Scientist: The target is a DinI family protein: MYVELVYDKRNTEGLRNAKGIIEAELTKRIHSIFPEAEIRVKPMQANAVNSDCNKAQKEKINATIQEMFEEADMWMCEGT

The starting binder is an antibody Fv: VH: QVQLKESGPGLVAPSQSLSITCTVSGFSLVSHDVNWVRQPPGKGLEWLGVIFFLGRILYQSTLKSRLSISKDNSKSQVFLKMNSLQTVDTARYYCARISDTGAIGYWGQGTTLTVSS VL: QIVLTQSPAIMSASLGERVTMTCTVSSSDEDSEYHWYQQKSGSSPKLWIYSTSNLASGVPARFSGSGSGTSYSLTISSMGAEDAATYYCHQDSSSTMTFGAGTKLEIK

A model of the two together, with the target as the first chain:
């Protein structure tokens, strides 16, 4: 199983190590529901959430990502 | 499946303000950016701006003083506001989303705004 | 302000004819990406070609894209009836997005 987050890098302009910060948080949250998942984070000029899982699992992944970014003030702005 | 749907006032008088709502489904506004594009009748596409999912906004430089983009993640809605409307602002207004290709792969059906006295 | 110039503005082609249209950009940076959209009357635009040369899903193989720097092209190897449409080039630069004014392709 893999979970891949592709995001437009302009979302994190000015944040050093944004990829690493996002990857660490996504890994923590996805591993709480799918401990064996491979986590991929790609800053690009695109948006995608990719996985090789079924519809029910993808819904859980999307909900986890939504909650993660809803809480971004708690984990993203601390690493400059 | 990814869908975007625009809803707006249809007809407004000059000097008034536009407010258009984009309602999205099949994806989350907390992890995806949304673009606004307009098309005057018989003319080409004009990019208006983008709201990035973390809240940064870019506007078309010639319209920046009149535009405001905002969103409500919990309602799955993105809002376009434009002040000081004139007849040249008559157009079909689209909300649209980039895809994994980086291009605008998902378009709403658009909503027509007519500015007429 | 970035300007995309599409040429010609309007063109006609016979069925089976090779068609080429161009897009010239006033400025390009290292992060700039170039895409093409097809639009038929009464419909929303459709992604046609992305990242210069990649065909979007469902686009016929007779279409191709090419270019570099400030000059980009869309080519149809053999004009089909369903190819009559307006084609827009699009630049996504690091700071803005810009569309060309379009090339309207008609059947002769």

Where do they meet?

Colleague: Nothing here has been made or assayed; all structures and binding effects are predictions. H: and L: mark the binder's heavy and light chains, target residues have no prefix, and numbering is sequential along each chain.

At the site's polar end, L:Asp31 and L:Asp92 form salt bridges with Lys9 and Arg10, while heavy-chain CDR2 surrounds Asn11. Heavy-chain CDR3 bonds with the backbone of Asn47, and H:Val30 rests against a helix bearing Gln66, Phe69 and Glu70.

Scientist: What happens with H:valine 30 to glutamine, H:phenylalanine 53 to threonine and L:serine 94 to tryptophan?

Colleague: That variant is predicted to bind far worse, and has no reliable pose. H:Val30 and H:Phe53 both lie against Phe69 in the starting design, so polar replacements may cover that ring poorly.

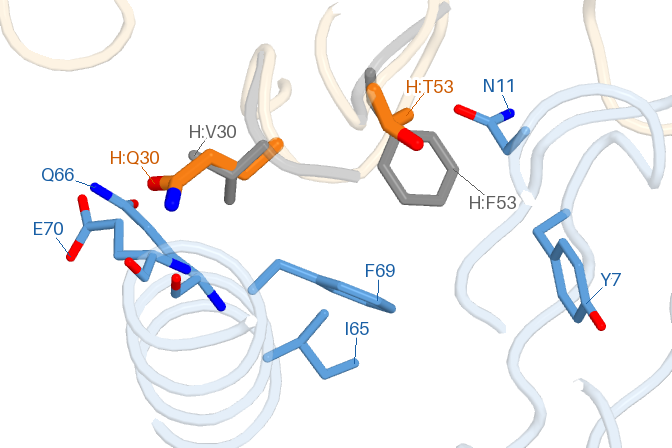
H:valine 30 to glutamine and H:phenylalanine 53 to threonine are overlaid on the starting pose near Asn11 and Phe69, with old side chains gray, new ones orange and target residues blue. Each close-up shows one of several predicted models, with close polar atoms joined by dashes; the text goes by what most predictions agree on, which may be fewer bonds.

Scientist: And H:aspartate 33 to glutamate, H:phenylalanine 52 to valine and L:serine 94 to aspartate?

Colleague: They are strongly disfavored by the calculation, with the binder's placement uncertain. Lengthening H:Asp33 may disturb its hydrogen bonds to Asn11 and Asn47, and valine probably cannot span Asp8, Arg10 and Asn11 as H:Phe52 does.

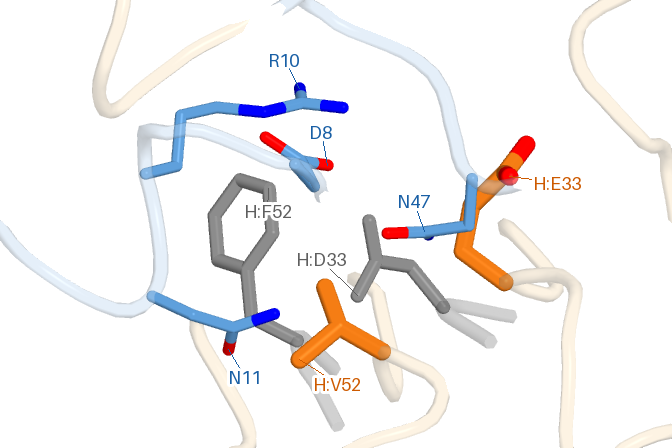
H:phenylalanine 52 to valine and H:aspartate 33 to glutamate appear beside Asp8, Arg10, Asn11 and Asn47.

Scientist: What about H:histidine 32 to tryptophan, H:arginine 56 to histidine and L:aspartate 31 to tryptophan?

Colleague: These are expected to hurt badly. No dependable complex emerges, but the mutations remove the salt-bridge partners of Glu13 and Lys9 and add bulk beside Asn47.

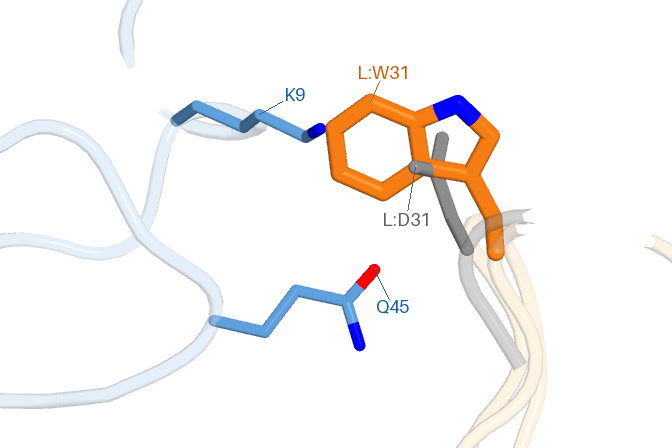
L:aspartate 31 to tryptophan is overlaid on the starting pose near Lys9 and Gln45.

Scientist: H:leucine 58 to histidine with L:serine 94 to leucine?

Colleague: The pair is predicted to be highly deleterious, leaving the pose unresolved. The starting contacts do not explain this: H:Leu58 has no stable partner, and L:Ser94 only grazes Arg10 and Gln45.

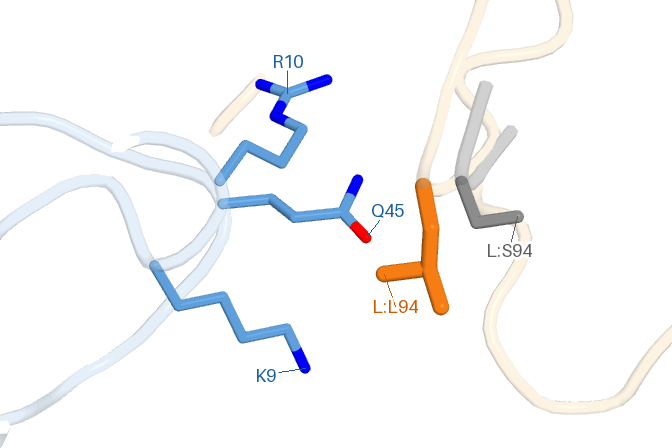
L:serine 94 to leucine appears beside Lys9, Arg10 and Gln45.

Scientist: How about H:aspartate 33 to asparagine, H:phenylalanine 52 to methionine and H:glycine 102 to arginine?

Colleague: The calculation strongly disfavors them and cannot place the binder reliably. Losing the ring against Arg10 may matter, as may crowding where H:Gly102 skims Gln45 and Ala46.

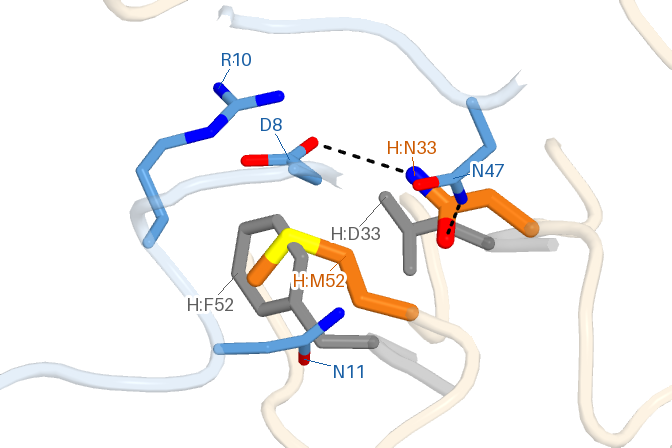
H:aspartate 33 to asparagine and H:phenylalanine 52 to methionine are shown with Asp8, Arg10, Asn11 and Asn47.

Scientist: And H:histidine 32 to asparagine with H:arginine 56 to asparagine?

Colleague: This variant is predicted to bind much worse. Its geometry is uncertain, but it gives up the ring against Asn47 and the charge paired with Glu13.

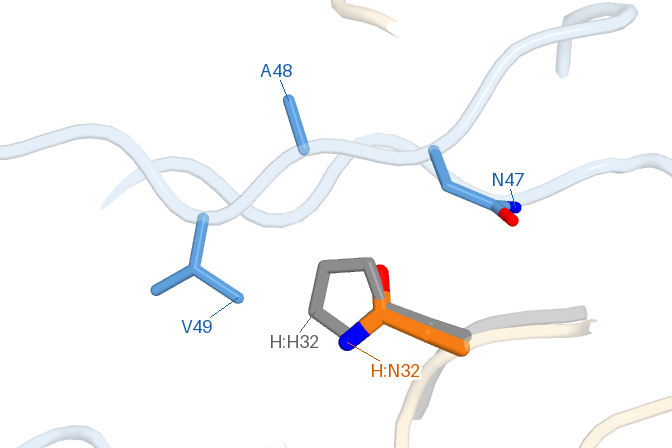
H:histidine 32 to asparagine is overlaid on the starting pose near Asn47, Ala48 and Val49.

Scientist: What if H:histidine 32 to asparagine accompanies H:aspartate 33 to asparagine?

Colleague: That is also expected to hurt greatly, with no trustworthy pose. Both original residues engage Asn47, and disturbing them may outweigh any relief of repulsion between H:Asp33 and Asp8.

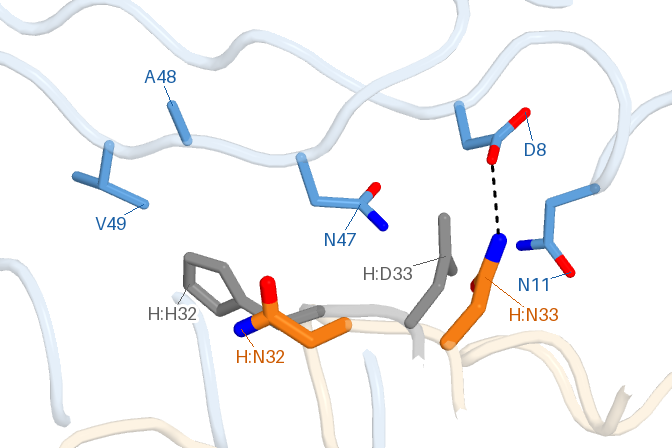
H:histidine 32 to asparagine and H:aspartate 33 to asparagine appear near Asp8, Asn11 and Asn47.

Scientist: H:serine 31 to histidine, H:phenylalanine 52 to aspartate and H:arginine 97 to leucine?

Colleague: They are heavily disfavored by the calculation, and the new contacts are unclear. H:Ser31 and H:Arg97 hardly reach the target, whereas replacing H:Phe52 removes packing and may put a repelling charge beside Asp8.

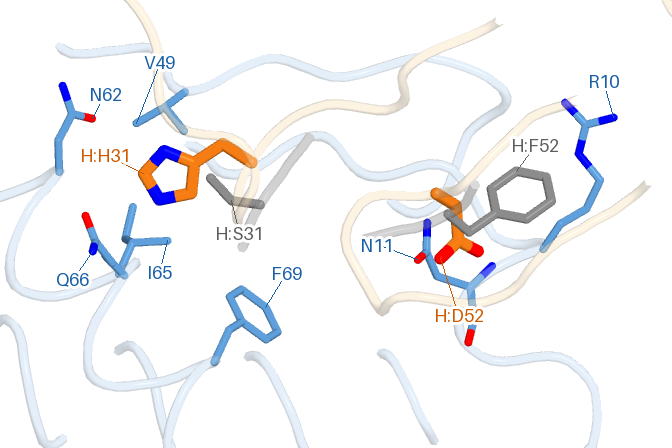
H:serine 31 to histidine and H:phenylalanine 52 to aspartate are overlaid on the starting pose near Arg10, Asn11, Val49 and Phe69.

Scientist: What about H:serine 31 to phenylalanine, H:aspartate 100 to glutamate and L:serine 94 to leucine?

Colleague: This variant is predicted to bind far better and becomes the running best, carrying all three forward. Where serine only brushes the surface, H:Phe31 lies against Leu5, Asn47, Ala48, Val49 and Phe69, plausibly burying a mostly hydrophobic patch. H:Glu100 trades a backbone hydrogen bond with Asn47 for contact with Ala48, and L:Leu94 leans on Arg10. No single mutation can take the credit.

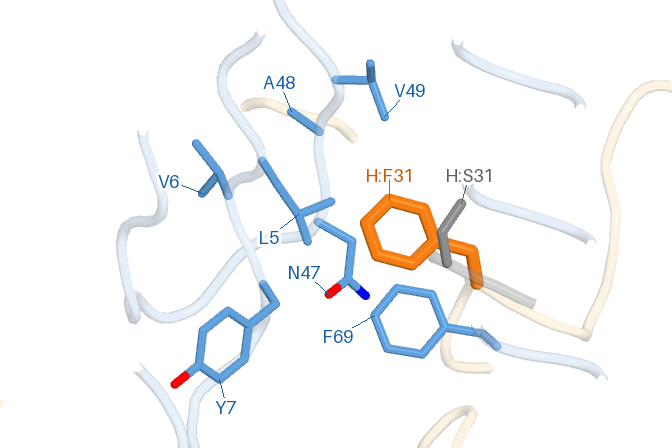
H:serine 31 to phenylalanine is shown with Leu5, Asn47, Ala48, Val49 and Phe69.

Scientist: From there, H:leucine 54 to isoleucine with L:methionine 97 to phenylalanine?

Colleague: The pair is predicted to be deleterious. H:Ile54 keeps the contacts with Asn11 and Met76, and L:Phe97 presses closer to Arg10, but L:Asp92 loses its salt bridge there. That loss may outweigh gains elsewhere.

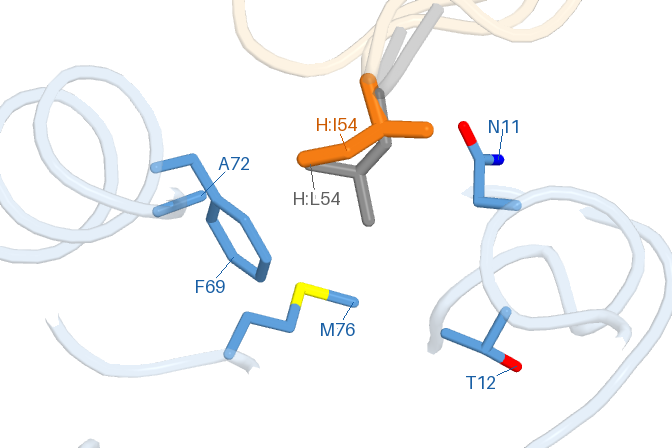
H:leucine 54 to isoleucine appears beside Asn11, Phe69 and Met76.

Scientist: And H:aspartate 33 to asparagine with L:aspartate 31 to isoleucine?

Colleague: They are expected to hurt considerably. H:Asn33 replaces the like-charge pairing at Asp8 with a hydrogen bond, but loses its bond to Asn47. L:Ile31 forfeits the Lys9 salt bridge, and either loss could contribute.

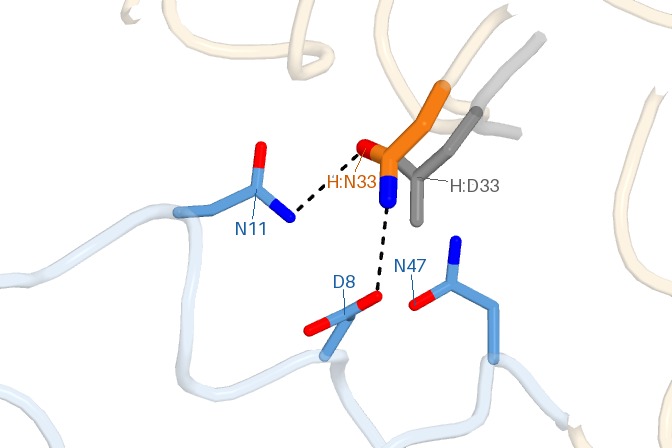
H:aspartate 33 to asparagine is shown with Asp8, Asn11 and Asn47.

Scientist: H:phenylalanine 31 to isoleucine with L:glutamate 33 to arginine?

Colleague: That is predicted to be roughly neutral, so the running best stays. Of the ring's partners, H:Ile31 keeps only Phe69. L:Arg33, like the glutamate, just skims Gln45, while L:Leu94 gains contact with Lys9. The ring's broad reach may be dispensable, unless the other changes compensate.

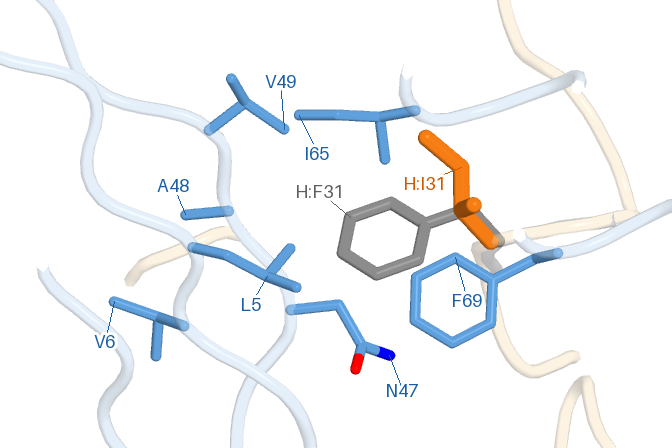
H:phenylalanine 31 to isoleucine appears near Leu5, Val49 and Phe69.

Scientist: How about H:valine 30 to methionine, H:phenylalanine 52 to aspartate and H:phenylalanine 53 to glycine?

Colleague: The calculation strongly disfavors this variant and finds no convincing pose. Removing both rings probably strips away much of the packing around Asn11.

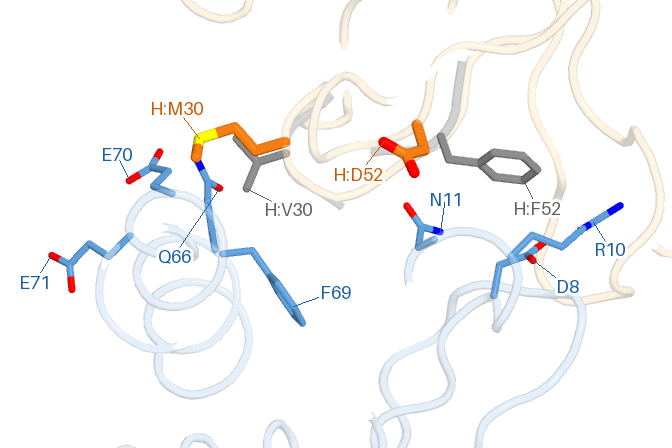
H:phenylalanine 52 to aspartate and H:valine 30 to methionine are overlaid on the running best's pose near Asp8, Arg10, Gln66 and Phe69.

Scientist: And H:leucine 54 to glutamine with L:serine 93 to aspartate?

Colleague: It is predicted to bind far worse. H:Gln54 still reaches Asn11 but leaves Met76, which likely prefers a nonpolar neighbor. L:Asp93 loses the serine's backbone hydrogen bond to Arg10 and, despite its charge, forms no salt bridge.

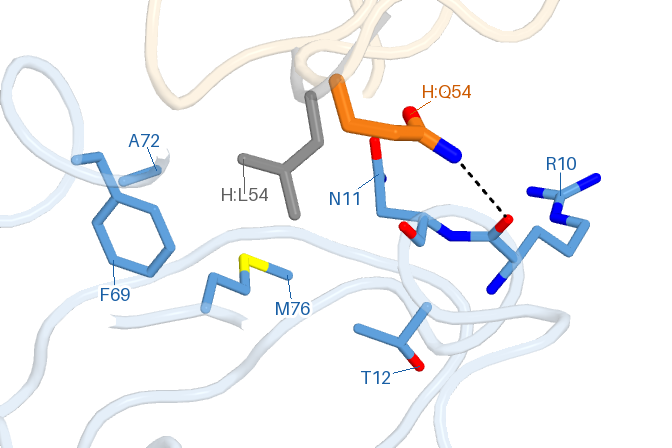
H:leucine 54 to glutamine is shown with Asn11, Phe69 and Met76.

Scientist: H:serine 28 to tyrosine, H:phenylalanine 52 to asparagine and L:aspartate 92 to tyrosine?

Colleague: Together they are predicted to be very deleterious. H:Tyr28 gains packing against Asn62 and Gln66, but H:Asn52 retains only Asn11, and L:Tyr92 meets Arg10 without a salt bridge. H:Phe53 and H:Leu54 also lose their backbone bonds to Asn11, suggesting that the loop sits less well.

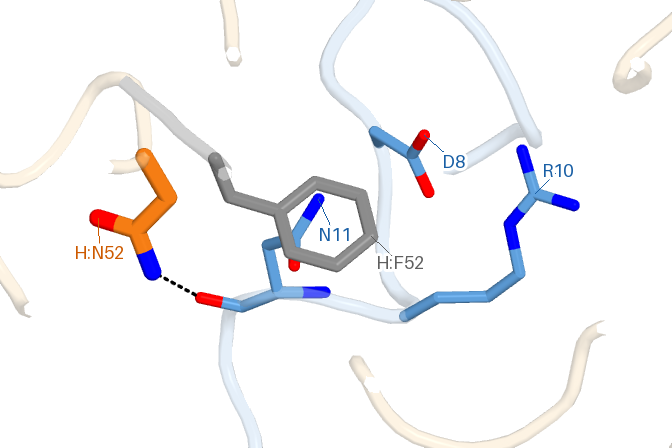
H:phenylalanine 52 to asparagine appears beside Asp8, Arg10 and Asn11.

Scientist: What about H:phenylalanine 52 to tryptophan with L:aspartate 31 to glutamate?

Colleague: These are expected to hurt. H:Trp52 keeps Arg10 and Asn11 but loses Asp8, while L:Glu31 exchanges the Lys9 salt bridge for a backbone bond to Gln45. Size seems to matter even when the chemistry is conserved.

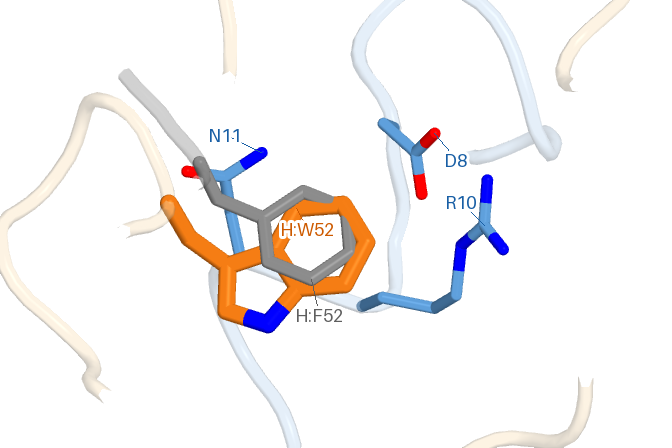
H:phenylalanine 52 to tryptophan is shown with Asp8, Arg10 and Asn11.

Scientist: And H:leucine 58 to histidine with H:isoleucine 98 to threonine?

Colleague: The pair is favored by the calculation, and both join the running best. Unlike leucine, H:His58 lies against Arg10 and hydrogen-bonds to Glu13, as suits a polar ring. H:Ile98 has only marginal contacts, and H:Thr98 has none that persist. Histidine is the more visible explanation, but it is never isolated, and it also appears in a strongly disfavored variant of the starting design, so context probably matters.

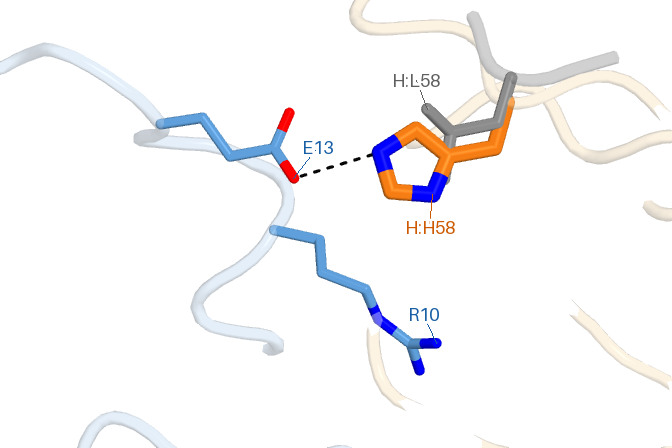
H:leucine 58 to histidine appears beside Arg10 and Glu13.

Scientist: H:phenylalanine 53 to tyrosine with L:aspartate 92 to tyrosine?

Colleague: That variant is predicted to bind much worse. H:Tyr53 loses contact with Tyr7, and L:Tyr92 replaces the Arg10 salt bridge with packing and hydrogen bonds, including bonds to Asp8 and Arg10. These may be poor substitutes for a charge pair.

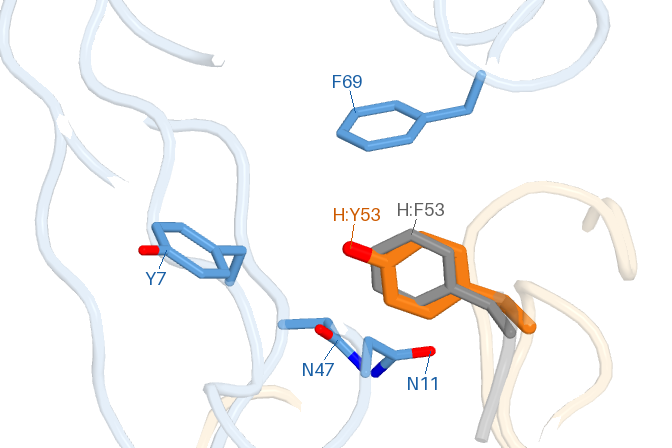
H:phenylalanine 53 to tyrosine is shown with Tyr7, Asn11, Asn47 and Phe69.

Scientist: Which design is best overall?

Colleague: The one carrying H:Phe31, H:His58, H:Thr98, H:Glu100 and L:Leu94. It is predicted to bind far better than the start, with a confidently modelled interface.

Its sequence is: VH: QVQLKESGPGLVAPSQSLSITCTVSGFSLVFHDVNWVRQPPGKGLEWLGVIFFLGRIHYQSTLKSRLSISKDNSKSQVFLKMNSLQTVDTARYYCARTSETGAIGYWGQGTTLTVSS VL: QIVLTQSPAIMSASLGERVTMTCTVSSSDEDSEYHWYQQKSGSSPKLWIYSTSNLASGVPARFSGSGSGTSYSLTISSMGAEDAATYYCHQDSLSTMTFGAGTKLEIK

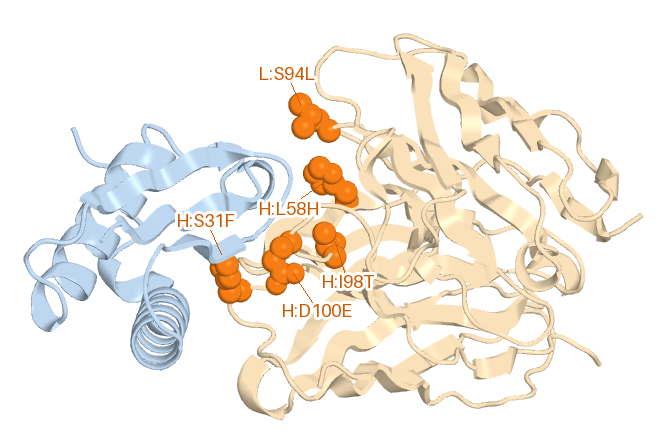
The whole final complex is shown with the target pale blue, the binder pale orange and side chains that differ from the start as orange spheres.

Scientist: So what does this target want from a binder?

Colleague: The predictions favor hydrophobic cover around Phe69 from H:Val30 and H:Phe31, with isoleucine a possible alternative to the latter. Around Asn11 they favor H:Phe52, H:Phe53 and H:Leu54, with that loop's backbone hydrogen bonds intact. At the charged end they favor short acids, L:Asp31 and L:Asp92, facing Lys9 and Arg10, and the hydrogen-bond donors H:Arg56 and H:His58 beside Glu13. They also keep H:Asp33 bonded to Asn47, despite nearby Asp8.

They disfavor variants that replace either CDR2 phenylalanine, make the hydrophobic contacts polar or break the light-chain salt bridges, even when new contacts appear. Since every variant combines mutations, each preference for an individual position remains an inference.